The target is the host attachment protein from Sphingomonadaceae.

Target sequence: MRLPHDCLILVADGRKMLLLRNEGTSDDPSLVVDYGLEQPNPADRDQKSDARDQRPTVGSPGQASTGEVDYHRQAEDDFAREAAAYLNALALRNALTRLIVIAPPRTLGELRRHYHREVSARLVVEIAKTMTGQPTNAIARFLVAQEEVG

Starting minibinder sequence: MNMTKEERKKFLQEQINIAADKFFAAMKLRWKLMGELANGDLDFAEQKAKLIKKLKKEEEELMKLMIELHDLAQ

This is the structural model for those sequences.
């Protein structure tokens, strides 16, 4: 896809957001970090991977996960809500022209629930991927390689 | 004192800008304090609670201004 000059790209997950701006042209994009934030999830220090915690391999799968998963989900949902609130404030300041969002499906869904209509009106595309660990030039190449949507 | 529709929109936009700037500053401070708590510095618990309460109020004010501007653009 083409990345217009001055478009914003949100790359987010449940604990990190990276707001990038294309300061280059559509033919030669150059993504620069406009704002970056990583917020520790309280349970993240006990987690060894992105997979569910399995401290004891004790019982039936899923039995213990209801309560523990709800706490992790709530922390990630709260972060997505706060990221959306930040974008809402940008849009209301007329500091948001075009928006591309790259995030896991759950983060995309939670963001959508909290977007103001001024953000939704500027949303070009959502891409269901985790790319918060990628360097900015890799993100730019990935976006350029994507097909135009709608 | 009669304001034109354009003057009212400009006035509301200025109020939104002020409220948004306060919200950005408070959000950055909230996120910084959460990082400090994770590092084991707990003396800020009362200040953190006050800041979370302030941030909630500032978000609500911004939401009210958004509704007013949207109603004006009707």
């Amino acid at each position: 896809m083409r990345l217009p000059h001055d478009c914003l790209i949100l790359v987010a997950d449940g604990r990190k957001m990276l707001l990038l701006r294309n300061e280059g042209t559509s033919d030669d994009p150059s993504l620069v970090v406009d704002y970056g934030l990583e917020q520790p999830n309280p349970a993240d220090r006990d987690q060894k991977s992105d997979a569910r915690d399995q401290r004891p391999t004790v019982g039936s799968p899923g039995q213990a996960s209801t309560g523990e998963v709800d706490y992790h989900r709530q922390a990630e949902d709260d972060f997505a809500r706060e990221a959306a609130a930040y974008l809402n404030a940008l849009a209301l300041r007329n500091a948001l022209t075009r928006l591309i969002v790259i995030a896991p499906p759950r983060t995309l869904g939670e963001l959508r629930r909290h977007y103001h209509r001024e953000v939704s009106a500027r949303l070009v595309v959502e891409i269901a991927k985790t790319m918060t660990g990628q360097p900015t030039n890799a993100i730019a190449r990935f976006l350029v390689a994507q097909e135009e949507v709608g | 004192m009669n304001m034109t529709k354009e003057e009212r929109k400009k006035f509301l936009q200025e109020q939104i800008n002020i409220a948004a700037d306060k919200f950005f500053a408070a959000m950055k401070l909230r996120w910084k304090l959460m990082g400090e708590l994770a590092n084991g510095d707990l003396d800020f618990a009362e200040q953190k609670a006050k800041l979370i309460k302030k941030l909630k109020k500032e978000e609500e004010e911004l939401m009210k201004l958004m509704i007013e501007l949207h109603d004006l653009a009707q």

All structures and binding effects described here are predicted by computation rather than measured in the laboratory.

## Variant 1: K64->A

The change K64->A removes a lysine on binder helix 2 that has no consistent contact with the target. Given this change, the binder is predicted to bind about as well as the reference, meaning the best design so far, here the starting sequence. A64 also stays clear of the target, which probably explains the indifference. The change is not kept.

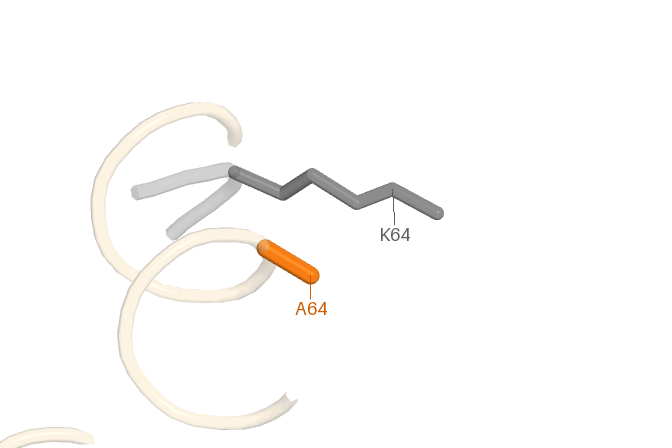
Close-up of K64->A, with the old side chain gray and the new one orange; target residues, otherwise blue, are too distant to appear. Throughout, dashed lines are the polar contacts of just the one model drawn; a bond that most other predictions lack is treated as absent in the text.

## Variant 2: H70->N

H70, near the end of binder helix 2, rests against target R117 and hydrogen bonds to it. Swap in H70->N and the modelled binding ends up much like that of the reference. N70 only grazes target E118, and binder W31 loses its hydrogen bond to target E82. Neither lost hydrogen bond appears essential, and the reference stands.

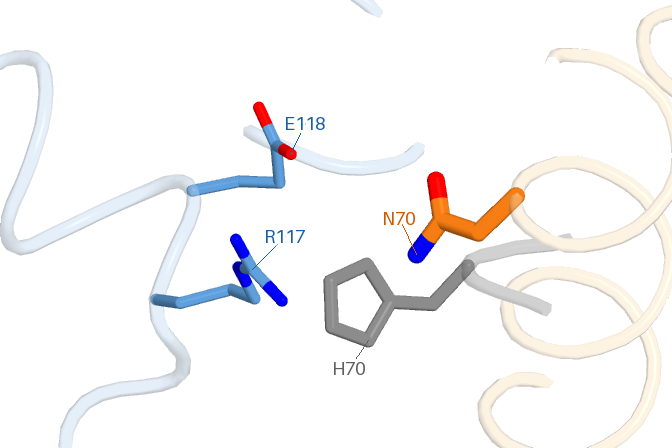
H70->N with target R117 and E118.

## Variant 3: K10->A

K10, early in binder helix 1, forms no lasting contact with the target. K10->A is predicted to be a wash. The alanine makes no stable contact either, suggesting that this position lies outside the binding surface. The reference keeps K10.

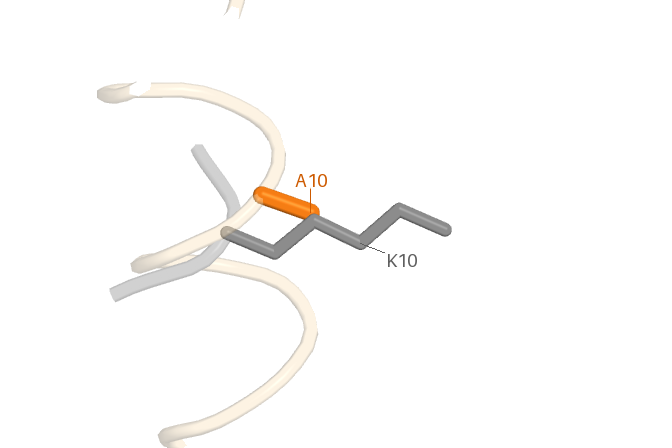
K10->A, with no target residue near enough to show.

## Variant 4: N17->I

N17 on binder helix 1 just brushes target R93. If the binder is given N17->I, it is expected to bind far worse. The variant cannot be placed on the target with confidence. A branched, nonpolar side chain may be a poor neighbor for the charged arginine, although so light an original contact does not explain so large a loss. N17 stays.

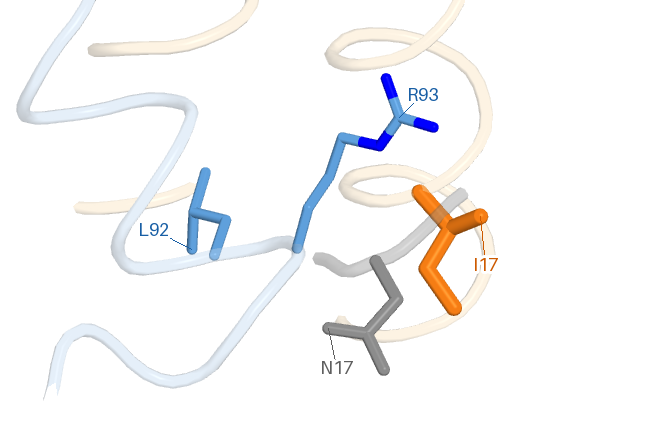
N17->I beside target L92 and R93.

## Variant 5: F23->V

The ring of F23, on binder helix 1, lies over target A85 and A89. Swap in F23->V and the design ends up a much weaker binder in the prediction, with no reliable bound arrangement. Small alanines leave room on a helix surface for a large partner, and valine is probably too short to fill it. The change is discarded.

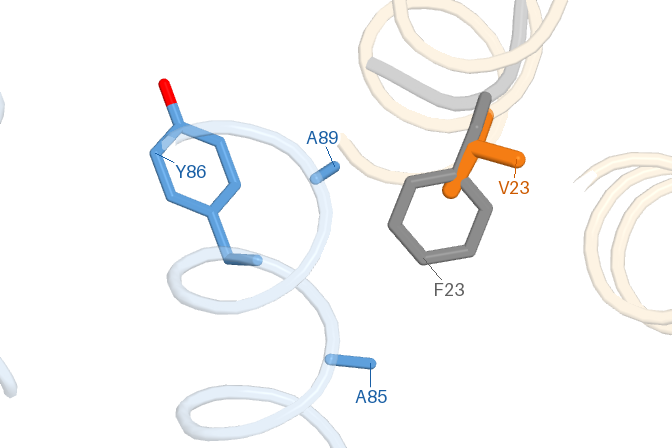
F23->V overlaid on the earlier design's pose, with target A85, Y86 and A89.

## Variant 6: M27->F

M27 on binder helix 1 leans against target E82. M27->F is predicted to be a large improvement. F27 still meets E82 and also reaches target Y35 and L37 on a strand and Y86 on the helix. The broad, rigid ring plausibly fills the space between strand and helix better than methionine does.

Elsewhere, binder F23, M63 and M66 gain contact with target Y86, L92 and E118, respectively, while binder F24 parts from target R93 and binder W31 from target Y35. This variant becomes the reference.

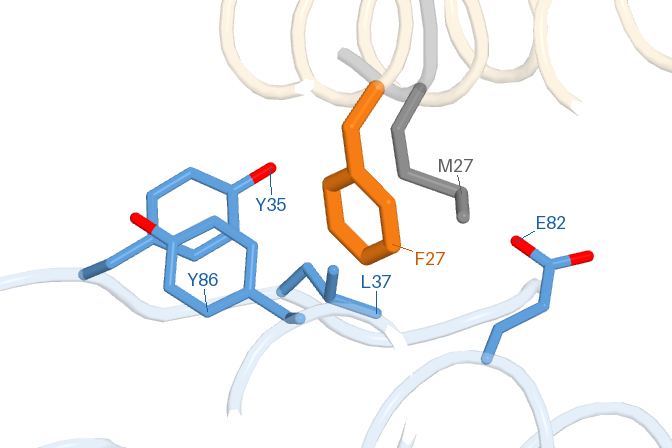
M27->F among target Y35, L37, E82 and Y86.

## Variant 7: K5->R

K5, at the start of binder helix 1, has no regular partner on the target. With K5->R, the binder is expected to bind essentially no differently. Arginine preserves the positive charge and likewise finds no partner, so the interface probably has little to respond to. The change is not carried forward.

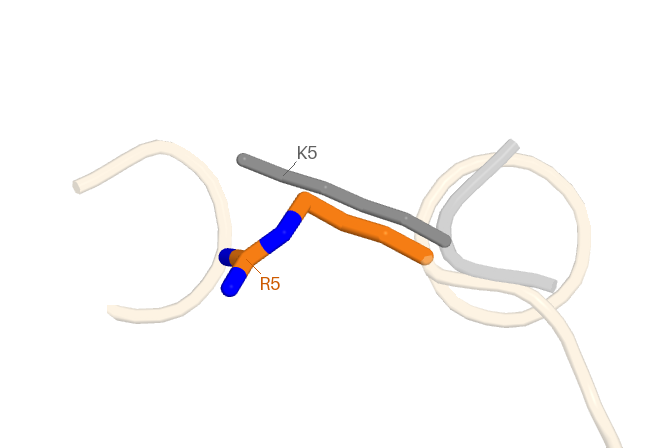
K5->R, with no target residue within drawing range.

## Variant 8: D21->W

D21 on binder helix 1 forms a salt bridge with target R93. Swap in D21->W and computed binding ends up far weaker. No trustworthy complex emerges, so the tryptophan's contacts are unknown. Loss of the charge pair, the bulk of the indole ring, or both could be responsible. The reference retains D21.

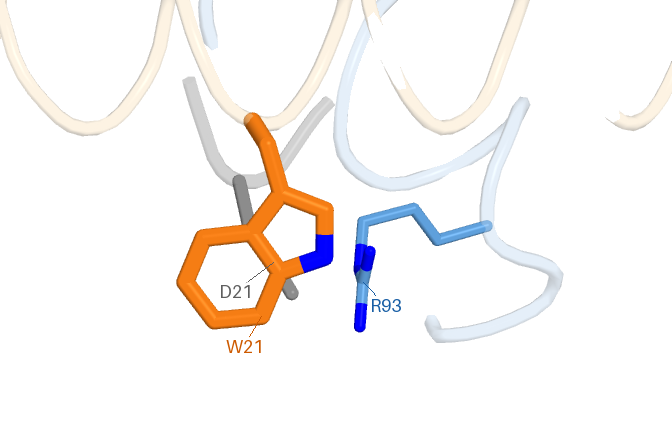
D21->W next to target R93.

## Variant 9: F27->R

Binder F27 sits among target Y35, L37, E82 and Y86. F27->R is likely a large improvement in predicted binding. R27 gives up L37 but still lies along E82 and Y86, and it adds a salt bridge to E82 and hydrogen bonds to Y35 and the E82 backbone. The site is both aromatic and acidic, and arginine seems to suit it by combining a long stem for packing with a positive, hydrogen-donating tip.

Among other adjustments, binder F24 regains target R93, binder F23 loses target Y86, and binder E59 comes near the like-charged target E82. This variant is the new reference.

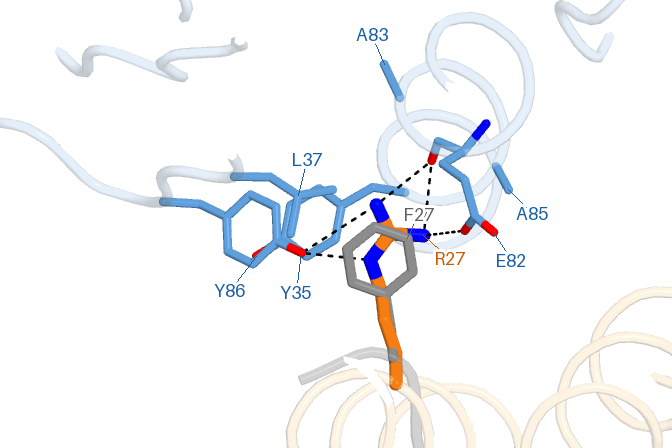
F27->R with target Y35, L37, E82, A83, A85 and Y86.

## Variant 10: A20->E

A20 on binder helix 1 is tucked against target R93. If the binder is given A20->E, it is predicted to bind much less well, and its placement on the target becomes uncertain. Although glutamate could in principle pair with arginine, there may be room here only for a small side chain. A20 is retained.

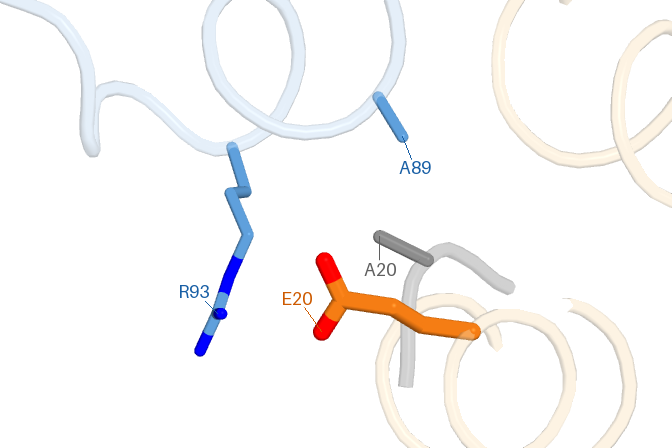
A20->E near target A89 and R93.

## Variant 11: H70->N

In the present reference, binder H70 touches target L92, H116 and E118 and hydrogen bonds to E118. Swap in H70->N on this background and predicted binding ends up about the same. N70 keeps only the L92 contact, and binder W31 loses touch with target Q39. As in variant 2, the histidine's interactions appear dispensable. The reference is unchanged.

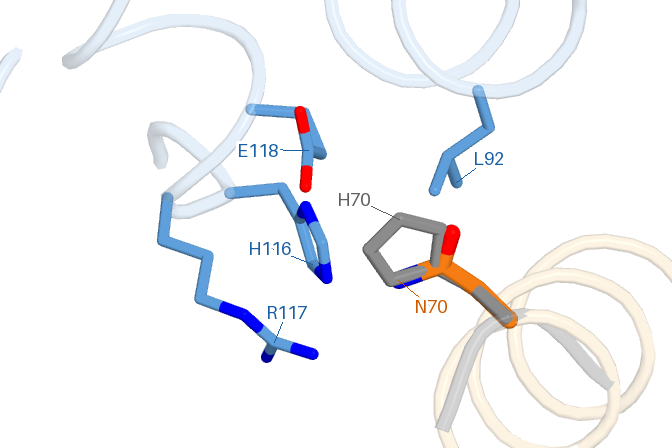
H70->N with target L92, H116, R117 and E118.

## Variant 12: F24->Y

F24 on binder helix 1 nestles among target Y86, A89, L90 and R93. F24->Y is computed to be a wash. Y24 stays against Y86 and A89 and hydrogen bonds to the backbone of Y86 and L90, but no longer packs against L90 or R93. The polar gains may simply offset the lost packing. F24 remains.

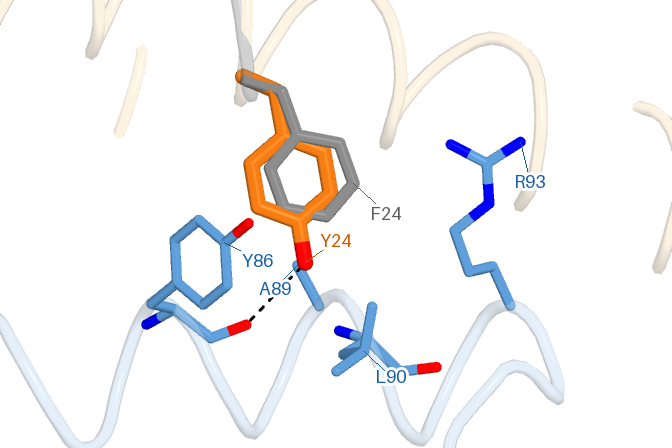
F24->Y among target Y86, A89, L90 and R93.

## Variant 13: W31->F

W31 on binder helix 1 spans target L37, Q39, F79 and E82. Given W31->F, the binder is expected to bind much as the reference does. The smaller ring holds on to L37 and E82 only, which suggests that the extra reach of tryptophan adds little. The change is not adopted.

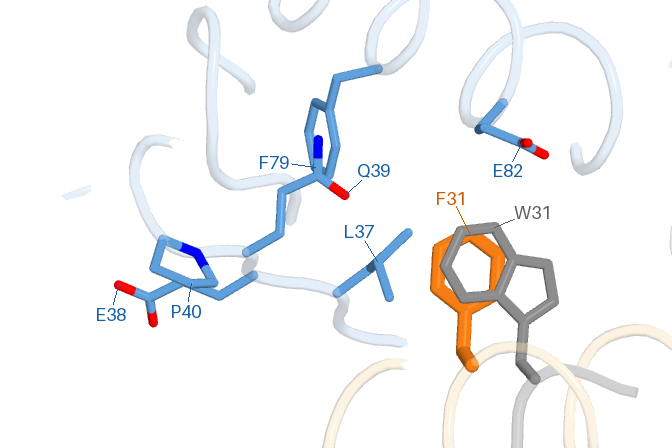
W31->F with target L37, E38, Q39, P40, F79 and E82.

## Variant 14: Q13->K

Q13 on binder helix 1 hydrogen bonds to target N94 and the backbone of target L92. Swap in Q13->K and modelled binding ends up level with the reference. K13 has no persistent contact, while target R93 gains binder I16 as a neighbor and loses binder F24. The glutamine's hydrogen bonds may be worth little because water can replace them. Q13 stays.

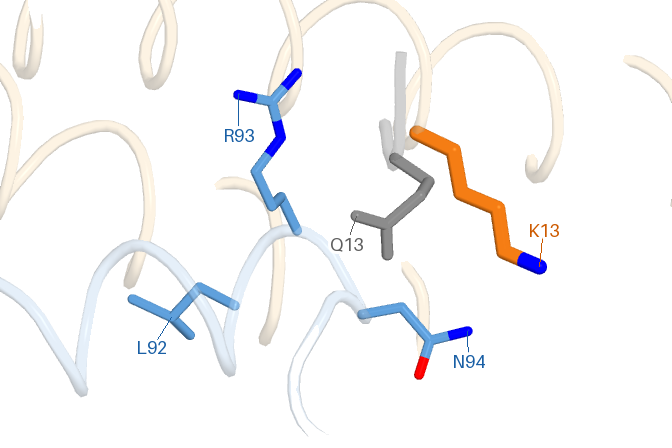
Q13->K near target L92, R93 and N94.

## Variant 15: W31->Y

The change W31->Y puts tyrosine where the binder's tryptophan meets target L37, Q39, F79 and E82. It is likely a wash for predicted binding. Y31 touches target L37, P40 and E82, again consistent with a smaller aromatic ring being enough. Binder R27 loses its hydrogen bond to target Y35 and its contact with target Y86, hinting that neither is indispensable. The reference keeps W31.

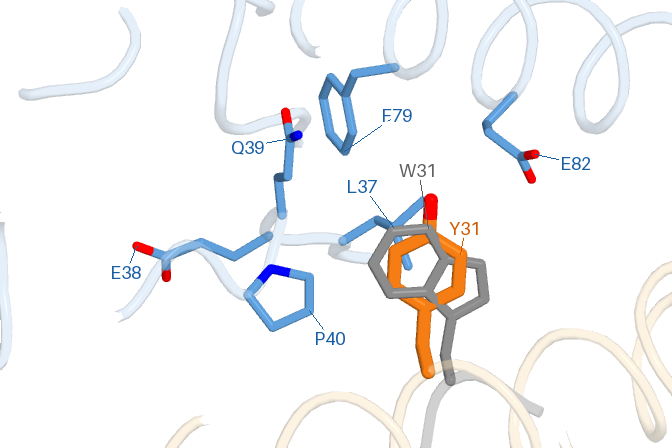
W31->Y with target L37, E38, Q39, P40, F79 and E82.

## Variant 16: F23->Y

Binder F23 covers target A85 and A89. If the binder is given F23->Y, it is predicted to bind about equally well. Y23 covers the same alanines, though binder W31 slips from target Q39. Together with the valine result, this suggests that position 23 needs a large ring and tolerates a hydroxyl on it. F23 is kept.

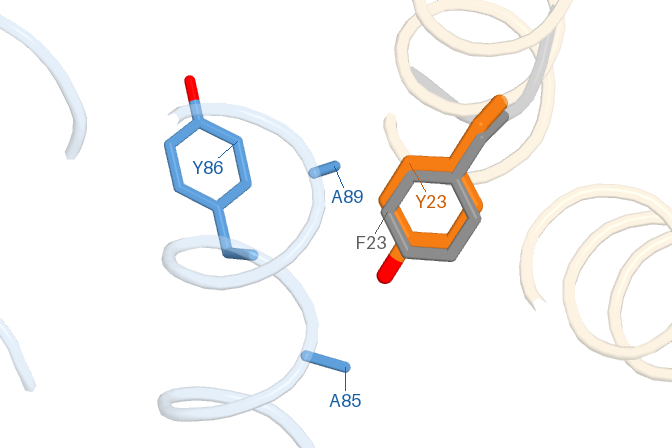
F23->Y beside target A85, Y86 and A89.

## Variant 17: R27->L

Binder R27 lies along target E82 and Y86, with a salt bridge to E82 and hydrogen bonds to Y35 and the E82 backbone. Swap in R27->L and the design ends up a far weaker binder by prediction. L27 still touches E82 and Y86, but the polar bonds vanish and the binder shifts, separating its W31 from target F79 and its A38 from target P40. Leucine probably suffers from having neither the charged tip of arginine nor the broad ring of phenylalanine. R27 is retained.

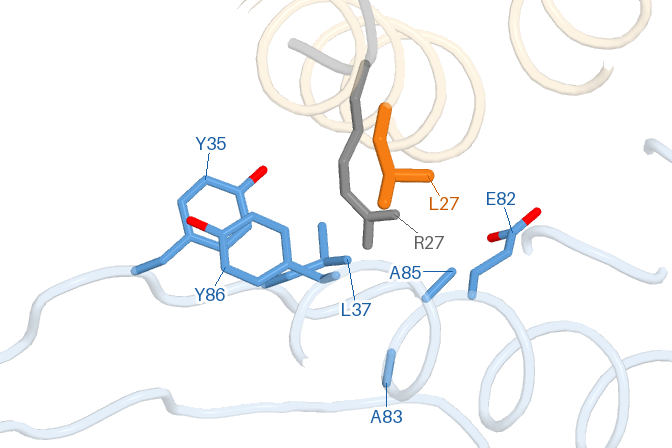
R27->L with target Y35, L37, E82, A83, A85 and Y86.

## Variant 18: Q13->H

The change Q13->H replaces the binder glutamine that hydrogen bonds to target N94 and the L92 backbone. It is expected to be a wash. H13 rests against target R93 and N94 and hydrogen bonds to the R93 backbone. Binder I16 and N17 also engage R93, while binder W31 loses target Q39. As with lysine, rearranging contacts here seems to matter little, and the reference stands.

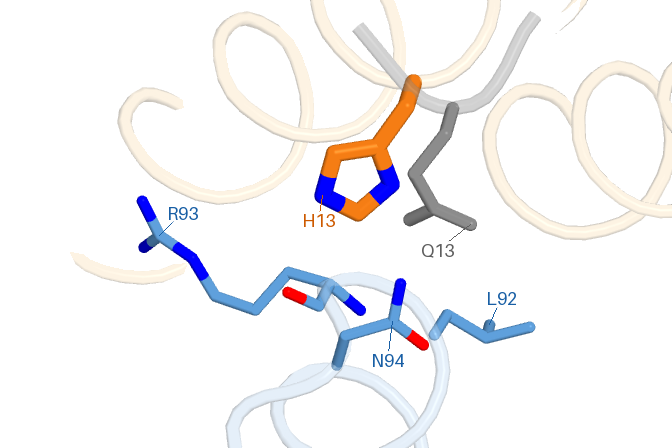
Q13->H with target L92, R93 and N94.

## Resulting design and target preferences

The best design overall is variant 9, which is predicted to bind far better than the start and has a confidently modelled interface. Its only net change is M27->R, reached by way of phenylalanine.

Final sequence: MNMTKEERKKFLQEQINIAADKFFAARKLRWKLMGELANGDLDFAEQKAKLIKKLKKEEEELMKLMIELHDLAQ

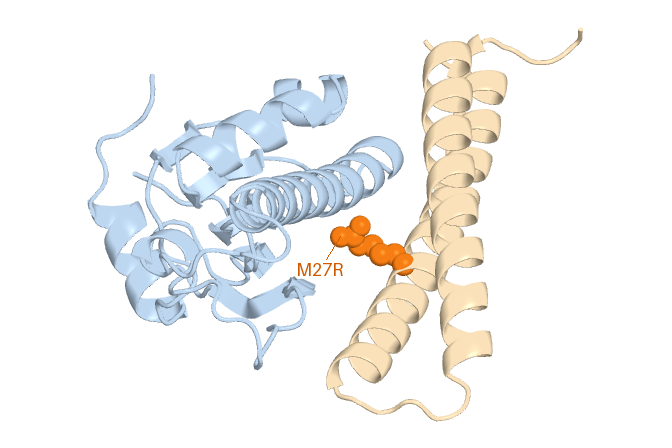
The whole final complex, with the target pale blue, the binder pale orange and the altered side chain, binder R27, as orange spheres.

The predictions favor a binder whose helix 1 follows the target helix from E82 to R93 and reaches the neighboring strand. Binder position 27 does best with arginine, which can pair with target E82 while lying beside Y35 and Y86. Phenylalanine also does far better than methionine there, and leucine is a poor substitute for arginine. Aromatic rings at binder positions 23, 24 and 31 supply the surrounding packing, with phenylalanine and tyrosine about equivalent at each and tryptophan equally acceptable at 31.

Around target R93, the predictions favor keeping the binder's polar N17, small A20 and acidic D21, although each preference rests on a single replacement. They argue against isoleucine at 17, glutamate at 20, tryptophan at 21 and shrinking the ring at 23 to valine. The changes tried at binder positions 13 and 70, at the ends of the interface, and at 5, 10 and 64, outside it, leave predicted binding about the same.